# A Minibinder Interface on the Ribonuclease P Protein Component

An exposed phenylalanine, set on a strand between a stretch of loops and a charged helix, marks this site on the ribonuclease P protein component from unclassified Bacteroidota. All structures and binding effects described here are computed, not measured.

Target sequence: MDTDTKTPSGNKLPKLQRLHGKKAVSMLFSSGTSFFQYPFKIVTSSPTEPTKVPLRFMVSISKRNFKNATDRNRIKRQVREAWRTQKQPLDEVLIKQQKNLDVAFIFTSKNILPSSEINNKIKRVIERLKQDHEVHHTTSG

Starting minibinder, 66 residues: NEMIEELKEILKAKSREEMEDLFQEFMNRYFEENHELMEEFFEEAGNYENLKEFIRAFLKFLERRQ

Computed backbone of the complex, before any changes:
Amino acid sequence: MDTDTKTPSGNKLPKLQRLHGKKAVSMLFSSGTSFFQYPFKIVTSSPTEPTKVPLRFMVSISKRNFKNATDRNRIKRQVREAWRTQKQPLDEVLIKQQKNLDVAFIFTSKNILPSSEINNKIKRVIERLKQDHEVHHTTSG
Amino acid sequence: NEMIEELKEILKAKSREEMEDLFQEFMNRYFEENHELMEEFFEEAGNYENLKEFIRAFLKFLERRQ
Repeated sequence: MDTDTKTPSGNKLPKLQRLHGKKAVSMLFSSGTSFFQYPFKIVTSSPTEPTKVPLRFMVSISKRNFKNATDRNRIKRQVREAWRTQKQPLDEVLIKQQKNLDVAFIFTSKNILPSSEINNKIKRVIERLKQDHEVHHTTSG
Repeated sequence: NEMIEELKEILKAKSREEMEDLFQEFMNRYFEENHELMEEFFEEAGNYENLKEFIRAFLKFLERRQ
């Protein structure tokens, strides 16, 4: 049995909500759109096929800048934890719109940052993604 | 030109929080229109110490590329 059945507020993102696989990751980076929210570069894509979950997530940490696997895993855990605990309003928007979204966070800092800072920045990203996907202006001019 | 002048003004912000907000508005306005330039910057710059140093590196990158 996996641990996801007994972790109501744990620090792990369920496997189904993680974006993985060469094809899915390649599609995201080749056809996705991007923006920047310090300290992250954000890349997103809206797959055309529905999935079991509205939102899939990954975080990328440069091995060149963080040679210690422990440090990379610490940063990944911080970002996953911030995402998991705050993404619900975005889930709701996507479900209502019958859309799916793949999201990648590319960490660009040389330094491990405090969890409170990561939480604040993830909150800003979620607000932006909600705006992008709620209701676009149907009048483009 | 326009981006360079805006970045210089952003560096004058009185607090880090204000600088972050102004820089975020800048990126929202310019990132998509300048996607190739932004990707080139991220490839060359690597990681950085903090926001102010990131903005300064970006400004210097733009000045070298105009």

In the starting model, binder Phe23, Met27, Phe42 and Phe54 gather around that phenylalanine, target Phe36. Binder residues 47 to 49 form a loop alongside target residues 108 to 111, while binder helix 2 forms salt bridges with the charged helix. Each round modifies the best design so far, called the current lead, and is compared with it.

## The binder loop and its flanking helices

In round 1, Tyr48→Phe is predicted to bind worse. This loop tyrosine rests against target Tyr38 and Thr108, hydrogen-bonding to the latter through its side chain. Without the hydroxyl the binder cannot be placed reliably, suggesting that this bond helps hold the starting arrangement.

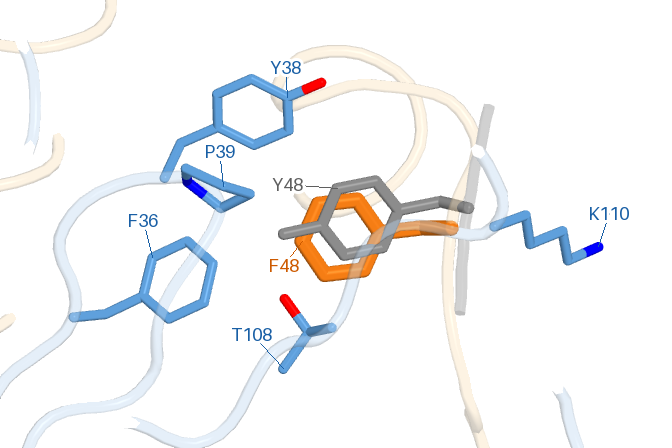
Tyr48→Phe near target Tyr38, Thr108 and Lys110, with the old side chain gray, the new one orange and target residues blue. Throughout, dashed lines are the polar contacts of just the one model drawn; only those that persist from model to model count as bonds in the text.

Round 2, Leu51→Pro, also gives worse predicted binding. Leu51, in helix 4, touches target Tyr38 and hydrogen-bonds to it through the binder backbone. The variant's position is uncertain, but proline lacks an amide hydrogen and may remove support that the starting interface needs.

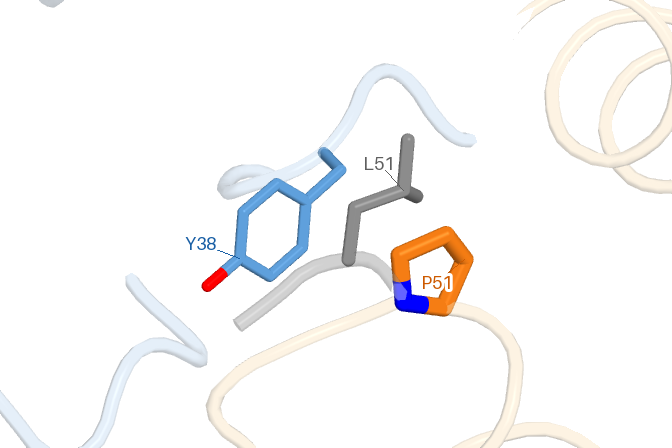
Leu51→Pro beside target Tyr38.

Phe42→Trp + Phe54→Glu, in round 3, is predicted to bind worse. Both phenylalanines, from helices 3 and 4, contact target Phe36, and Phe42 also meets target Lys41. No dependable pose emerges; either added bulk or a charge among nonpolar groups could be responsible.

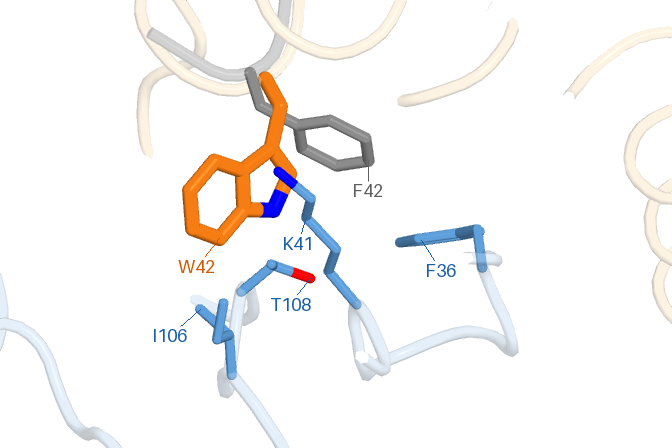
Phe42→Trp overlaid on the earlier pose, near target Phe36 and Lys41.

With Ala45→Val, round 4 is predicted to bind about the same, and the substitution is not kept. Neither residue at this helix 3 position makes steady target contact. Binder Asn47 loses some contacts with target Thr108 and Ser109, at no apparent cost.

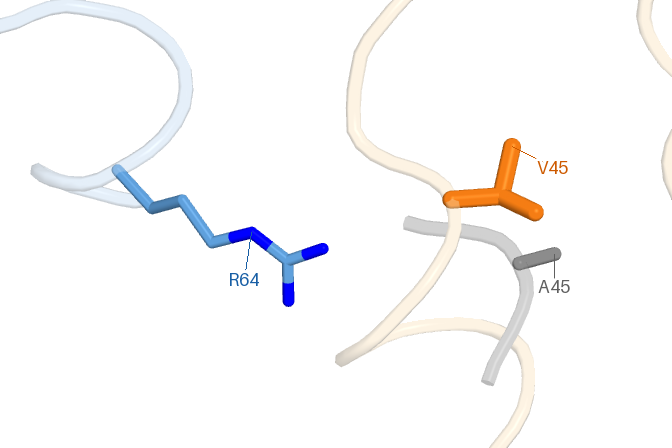
Ala45→Val near target Arg64.

Round 5 combines Asn47→Gln + Leu51→Trp and is predicted to bind worse. Binder Asn47 fits against target Asn65 and residues 108 to 110, while Leu51 meets target Tyr38. Both replacements are larger, so crowding is plausible, although the model is too uncertain to show it.

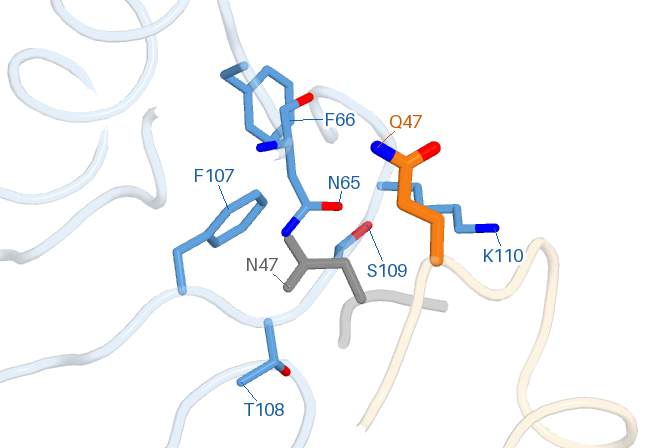
Asn47→Gln overlaid on the earlier pose, near target Asn65, Thr108 and Ser109.

Predicted binding is worse for Asn47→His + Glu49→Leu in round 6. Glu49 originally hydrogen-bonds to target Asn111, which a leucine side chain cannot do, and histidine puts a ring in the loop where asparagine had fitted. The variant finds no clear position, and the two effects cannot be separated.

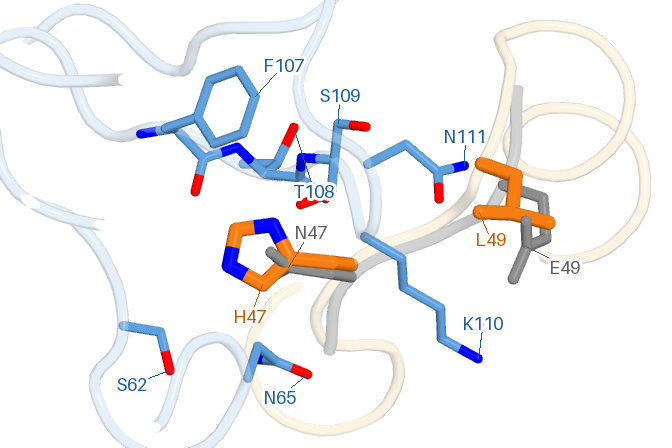
Asn47→His + Glu49→Leu overlaid on the earlier pose, near target Asn65, Lys110 and Asn111.

## The charged helix, the strand and the loop edge

In round 7, Asp21→Ser + Asn28→Asp is predicted to bind worse. On binder helix 2, Asp21 forms a salt bridge with target Arg124, and Asn28 hydrogen-bonds to target Arg128. Aspartate might suit Arg128, but serine gives up the existing charge pair; the resulting pose is too doubtful to settle the cause.

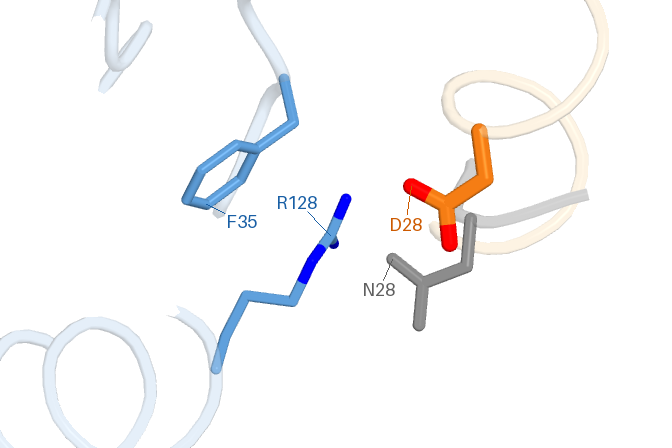
Asn28→Asp near target Phe35 and Arg128.

Round 8, Asn47→His + Phe54→Met, is expected to bind worse. It alters both the loop's fit against target Asn65 and a ring contact with target Phe36. With no trustworthy new pose, this round alone cannot assign the loss to either.

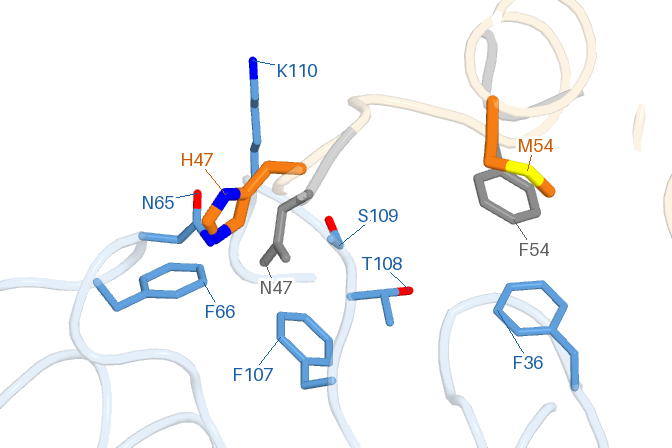
Asn47→His + Phe54→Met overlaid on the earlier pose, near target Phe36, Asn65 and Thr108.

Phe23→His + Phe54→Leu gives worse predicted binding in round 9. The original rings approach target Phe36 from helices 2 and 4. A more polar histidine and a smaller leucine may cover it less well, though their contacts remain unresolved.

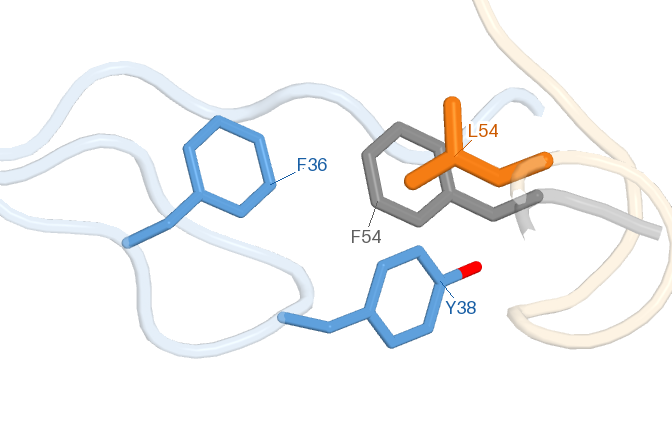
Phe54→Leu near target Phe36 and Tyr38.

In round 10, Asn50→Trp + Phe54→Leu is predicted to bind worse. Loop residue Asn50 only grazes target Tyr38, and the variant has no well-defined placement. Leucine at 54 is shared with the previous round, but the bulky tryptophan could equally be at fault.

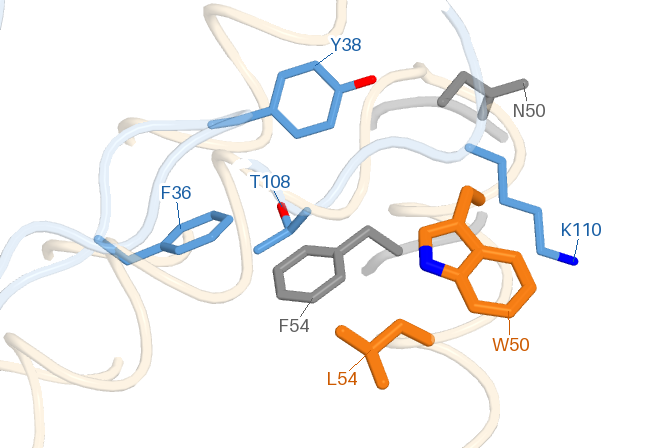
Asn50→Trp + Phe54→Leu overlaid on the earlier pose, near target Phe36 and Tyr38.

Glu49→Asp, in round 11, worsens predicted binding. The glutamate lies along target Lys110 and hydrogen-bonds to target Asn111. Aspartate keeps the charge but is a methylene shorter, and the pose becomes unreliable, so reach probably matters here.

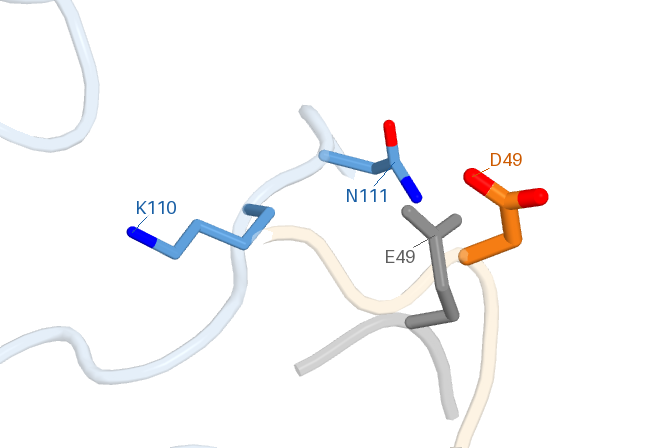
Glu49→Asp beside target Lys110 and Asn111.

Round 12 brings Asp21→Arg + Phe23→Met, predicted to bind worse. Arginine puts a positive charge where aspartate paired with target Arg124, and methionine removes a ring from beside target Phe36. Repulsion is a reasonable inference, but no firm pose confirms it.

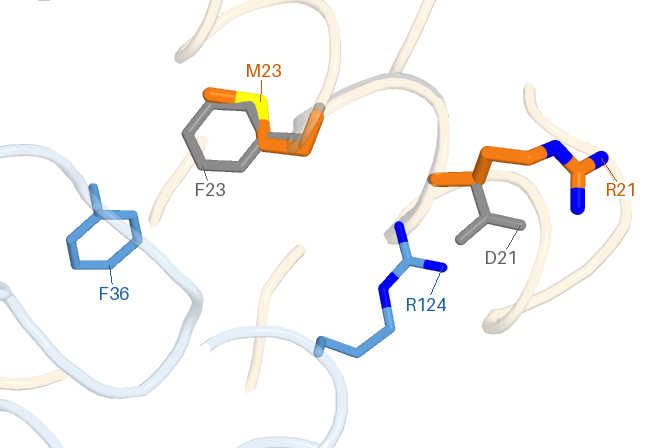
Asp21→Arg + Phe23→Met overlaid on the earlier pose, near target Arg124 and Phe36.

In round 13, Asn34→His + Phe54→Met is predicted to bind far better and becomes the current lead. Binder loop position 34 makes no steady target contact before or after. Met54 keeps the contact with target Phe36 and adds target Tyr38, perhaps because its flexible chain adapts to both rings. Neither substitution is tested alone, however, and Met54 also appeared in the poorer round 8 variant.

The surroundings shift too. Binder Asn28 leaves target Arg128 and replaces binder Gln24 in hydrogen-bonding to the Phe36 backbone. Binder Phe31 reaches target Lys41, and binder Asn47 loses its hydrogen bond to target Asn65.

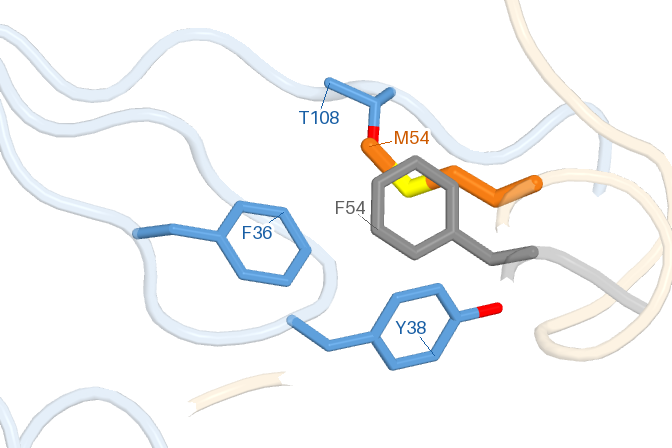
Phe54→Met near target Phe36, Tyr38 and Thr108.

## The loop against target Asn65 and Thr108

Round 14 tests Asn47→His alone, and it is predicted to bind worse. Histidine gains a hydrogen bond to target Asn65 and keeps one to the target backbone at Phe107, but loses that at Ser109. The larger ring may fit poorly, which would agree with rounds 6 and 8.

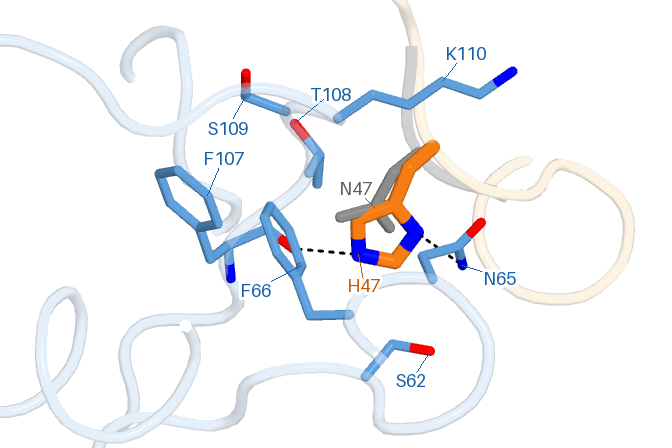
Asn47→His among target Asn65, Phe107 and Ser109.

His35→Lys + Asn47→Gly, in round 15, is predicted to bind better and is carried forward. Position 35, in helix 3, only brushes the target around Ser34 with either side chain. Glycine gives up the asparagine's hydrogen bonds, but the backbone of neighbouring binder Gly46 now bonds to target Asn65. Binder Gln24 takes back the target Phe36 backbone from Asn28, and binder Phe31 leaves target Lys41. A smaller, more flexible loop may settle more easily, although the lysine could also contribute.

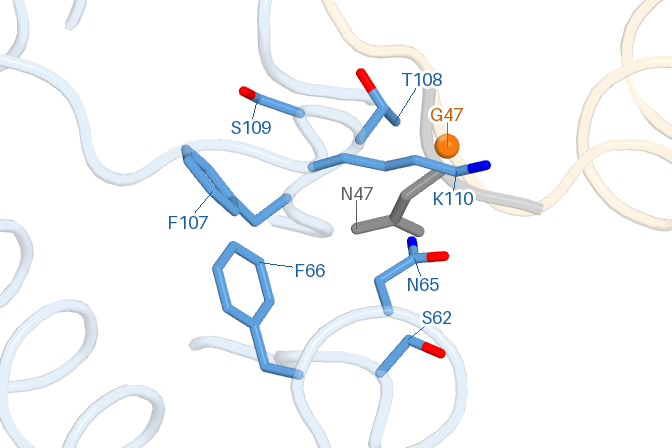
Asn47→Gly near target Asn65, Thr108 and Lys110.

In round 16, Tyr48→Phe is predicted to bind better and joins the current lead. Unlike in round 1, the tyrosine being replaced holds target Thr108 and Lys110 only through backbone hydrogen bonds. Phenylalanine keeps these and settles against Thr108, which binder Phe42 no longer touches. The hydroxyl seems to have become dispensable once it had no target partner.

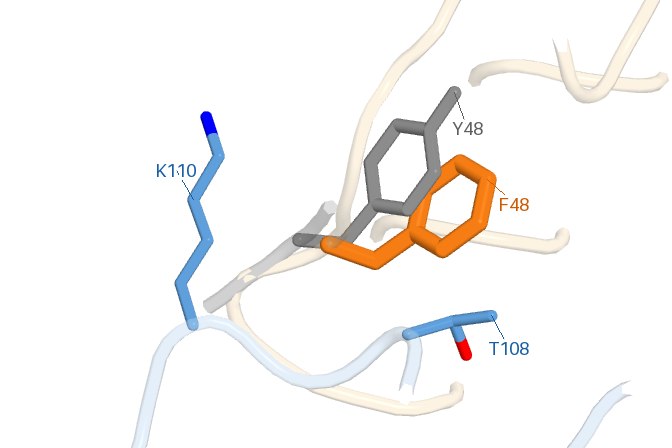
Tyr48→Phe beside target Thr108 and Lys110.

## The strand and target Tyr38

Round 17, Phe31→Tyr + Ala45→Val, is predicted to bind worse. On helix 2, either ring covers target Ser34, Phe35 and Phe36, while the backbone of binder residues 43 to 45 gains hydrogen bonds to target Arg64. These contacts do not explain the loss. Valine was neutral in round 4, which casts suspicion on the new hydroxyl, but that was in a different design.

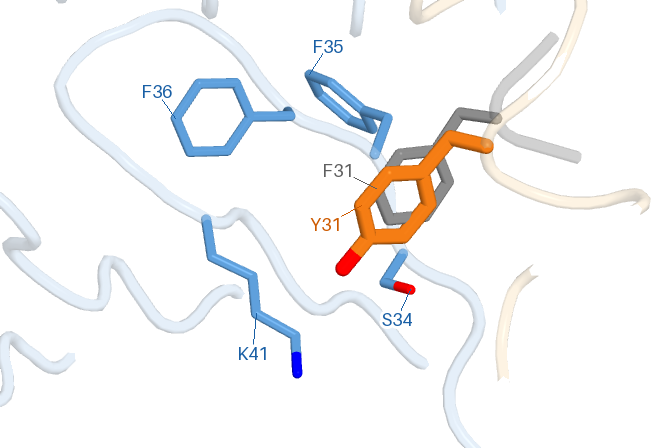
Phe31→Tyr near target Ser34, Phe35, Phe36 and Lys41.

Leu51→Pro, in round 18, leaves predicted binding about the same and is not kept. Proline still touches target Tyr38 but loses the backbone hydrogen bond. Binder Phe31 gains target Lys41, binder Phe23 leaves target Phe36, and binder Arg16 loses both a salt bridge to target Glu117 and a close approach to like-charged target Lys121. This interface apparently absorbs a change that the starting one could not.

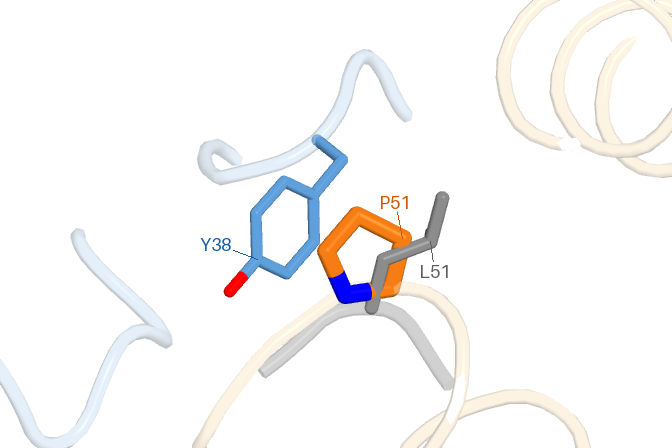
Leu51→Pro next to target Tyr38.

## The interface as a whole

The best design is that of round 16, carrying Asn34→His + His35→Lys + Asn47→Gly + Tyr48→Phe + Phe54→Met. It is predicted to bind far better than the start, with a confidently modelled interface.

Final sequence: NEMIEELKEILKAKSREEMEDLFQEFMNRYFEEHKELMEEFFEEAGGFENLKEMIRAFLKFLERRQ

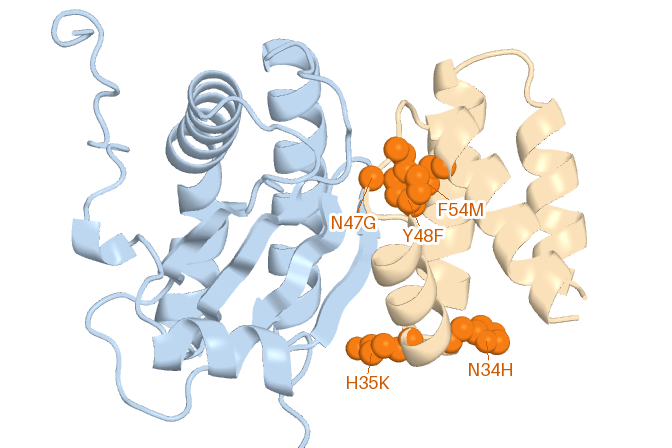
The final complex, with the target pale blue, the binder pale orange and side chains that differ from the start as orange spheres.

The predictions favor a nonpolar enclosure for target Phe36: binder phenylalanines at 23, 31 and 42, and methionines at 27 and 54, the last also reaching target Tyr38 alongside binder Leu51. Around it, acidic binder residues Glu20, Asp21 and Glu39 pair with target Lys121, Arg124 and Lys41, respectively, and binder Arg16 with target Glu117. Binder Gln24 hydrogen-bonds to the strand, and Asn28 to target Arg128.

In the binder loop, the predictions favor backbone hydrogen bonding, with glycine at 47, a full-length glutamate at 49, and phenylalanine at 48 once a hydroxyl there has no partner. They disfavor histidine at 47 and aspartate at 49, while proline at 51 is neutral at best. Paired substitutions suggest, less certainly, avoiding loss of the acid at 21 and the introduction of polar or charged groups around target Phe36.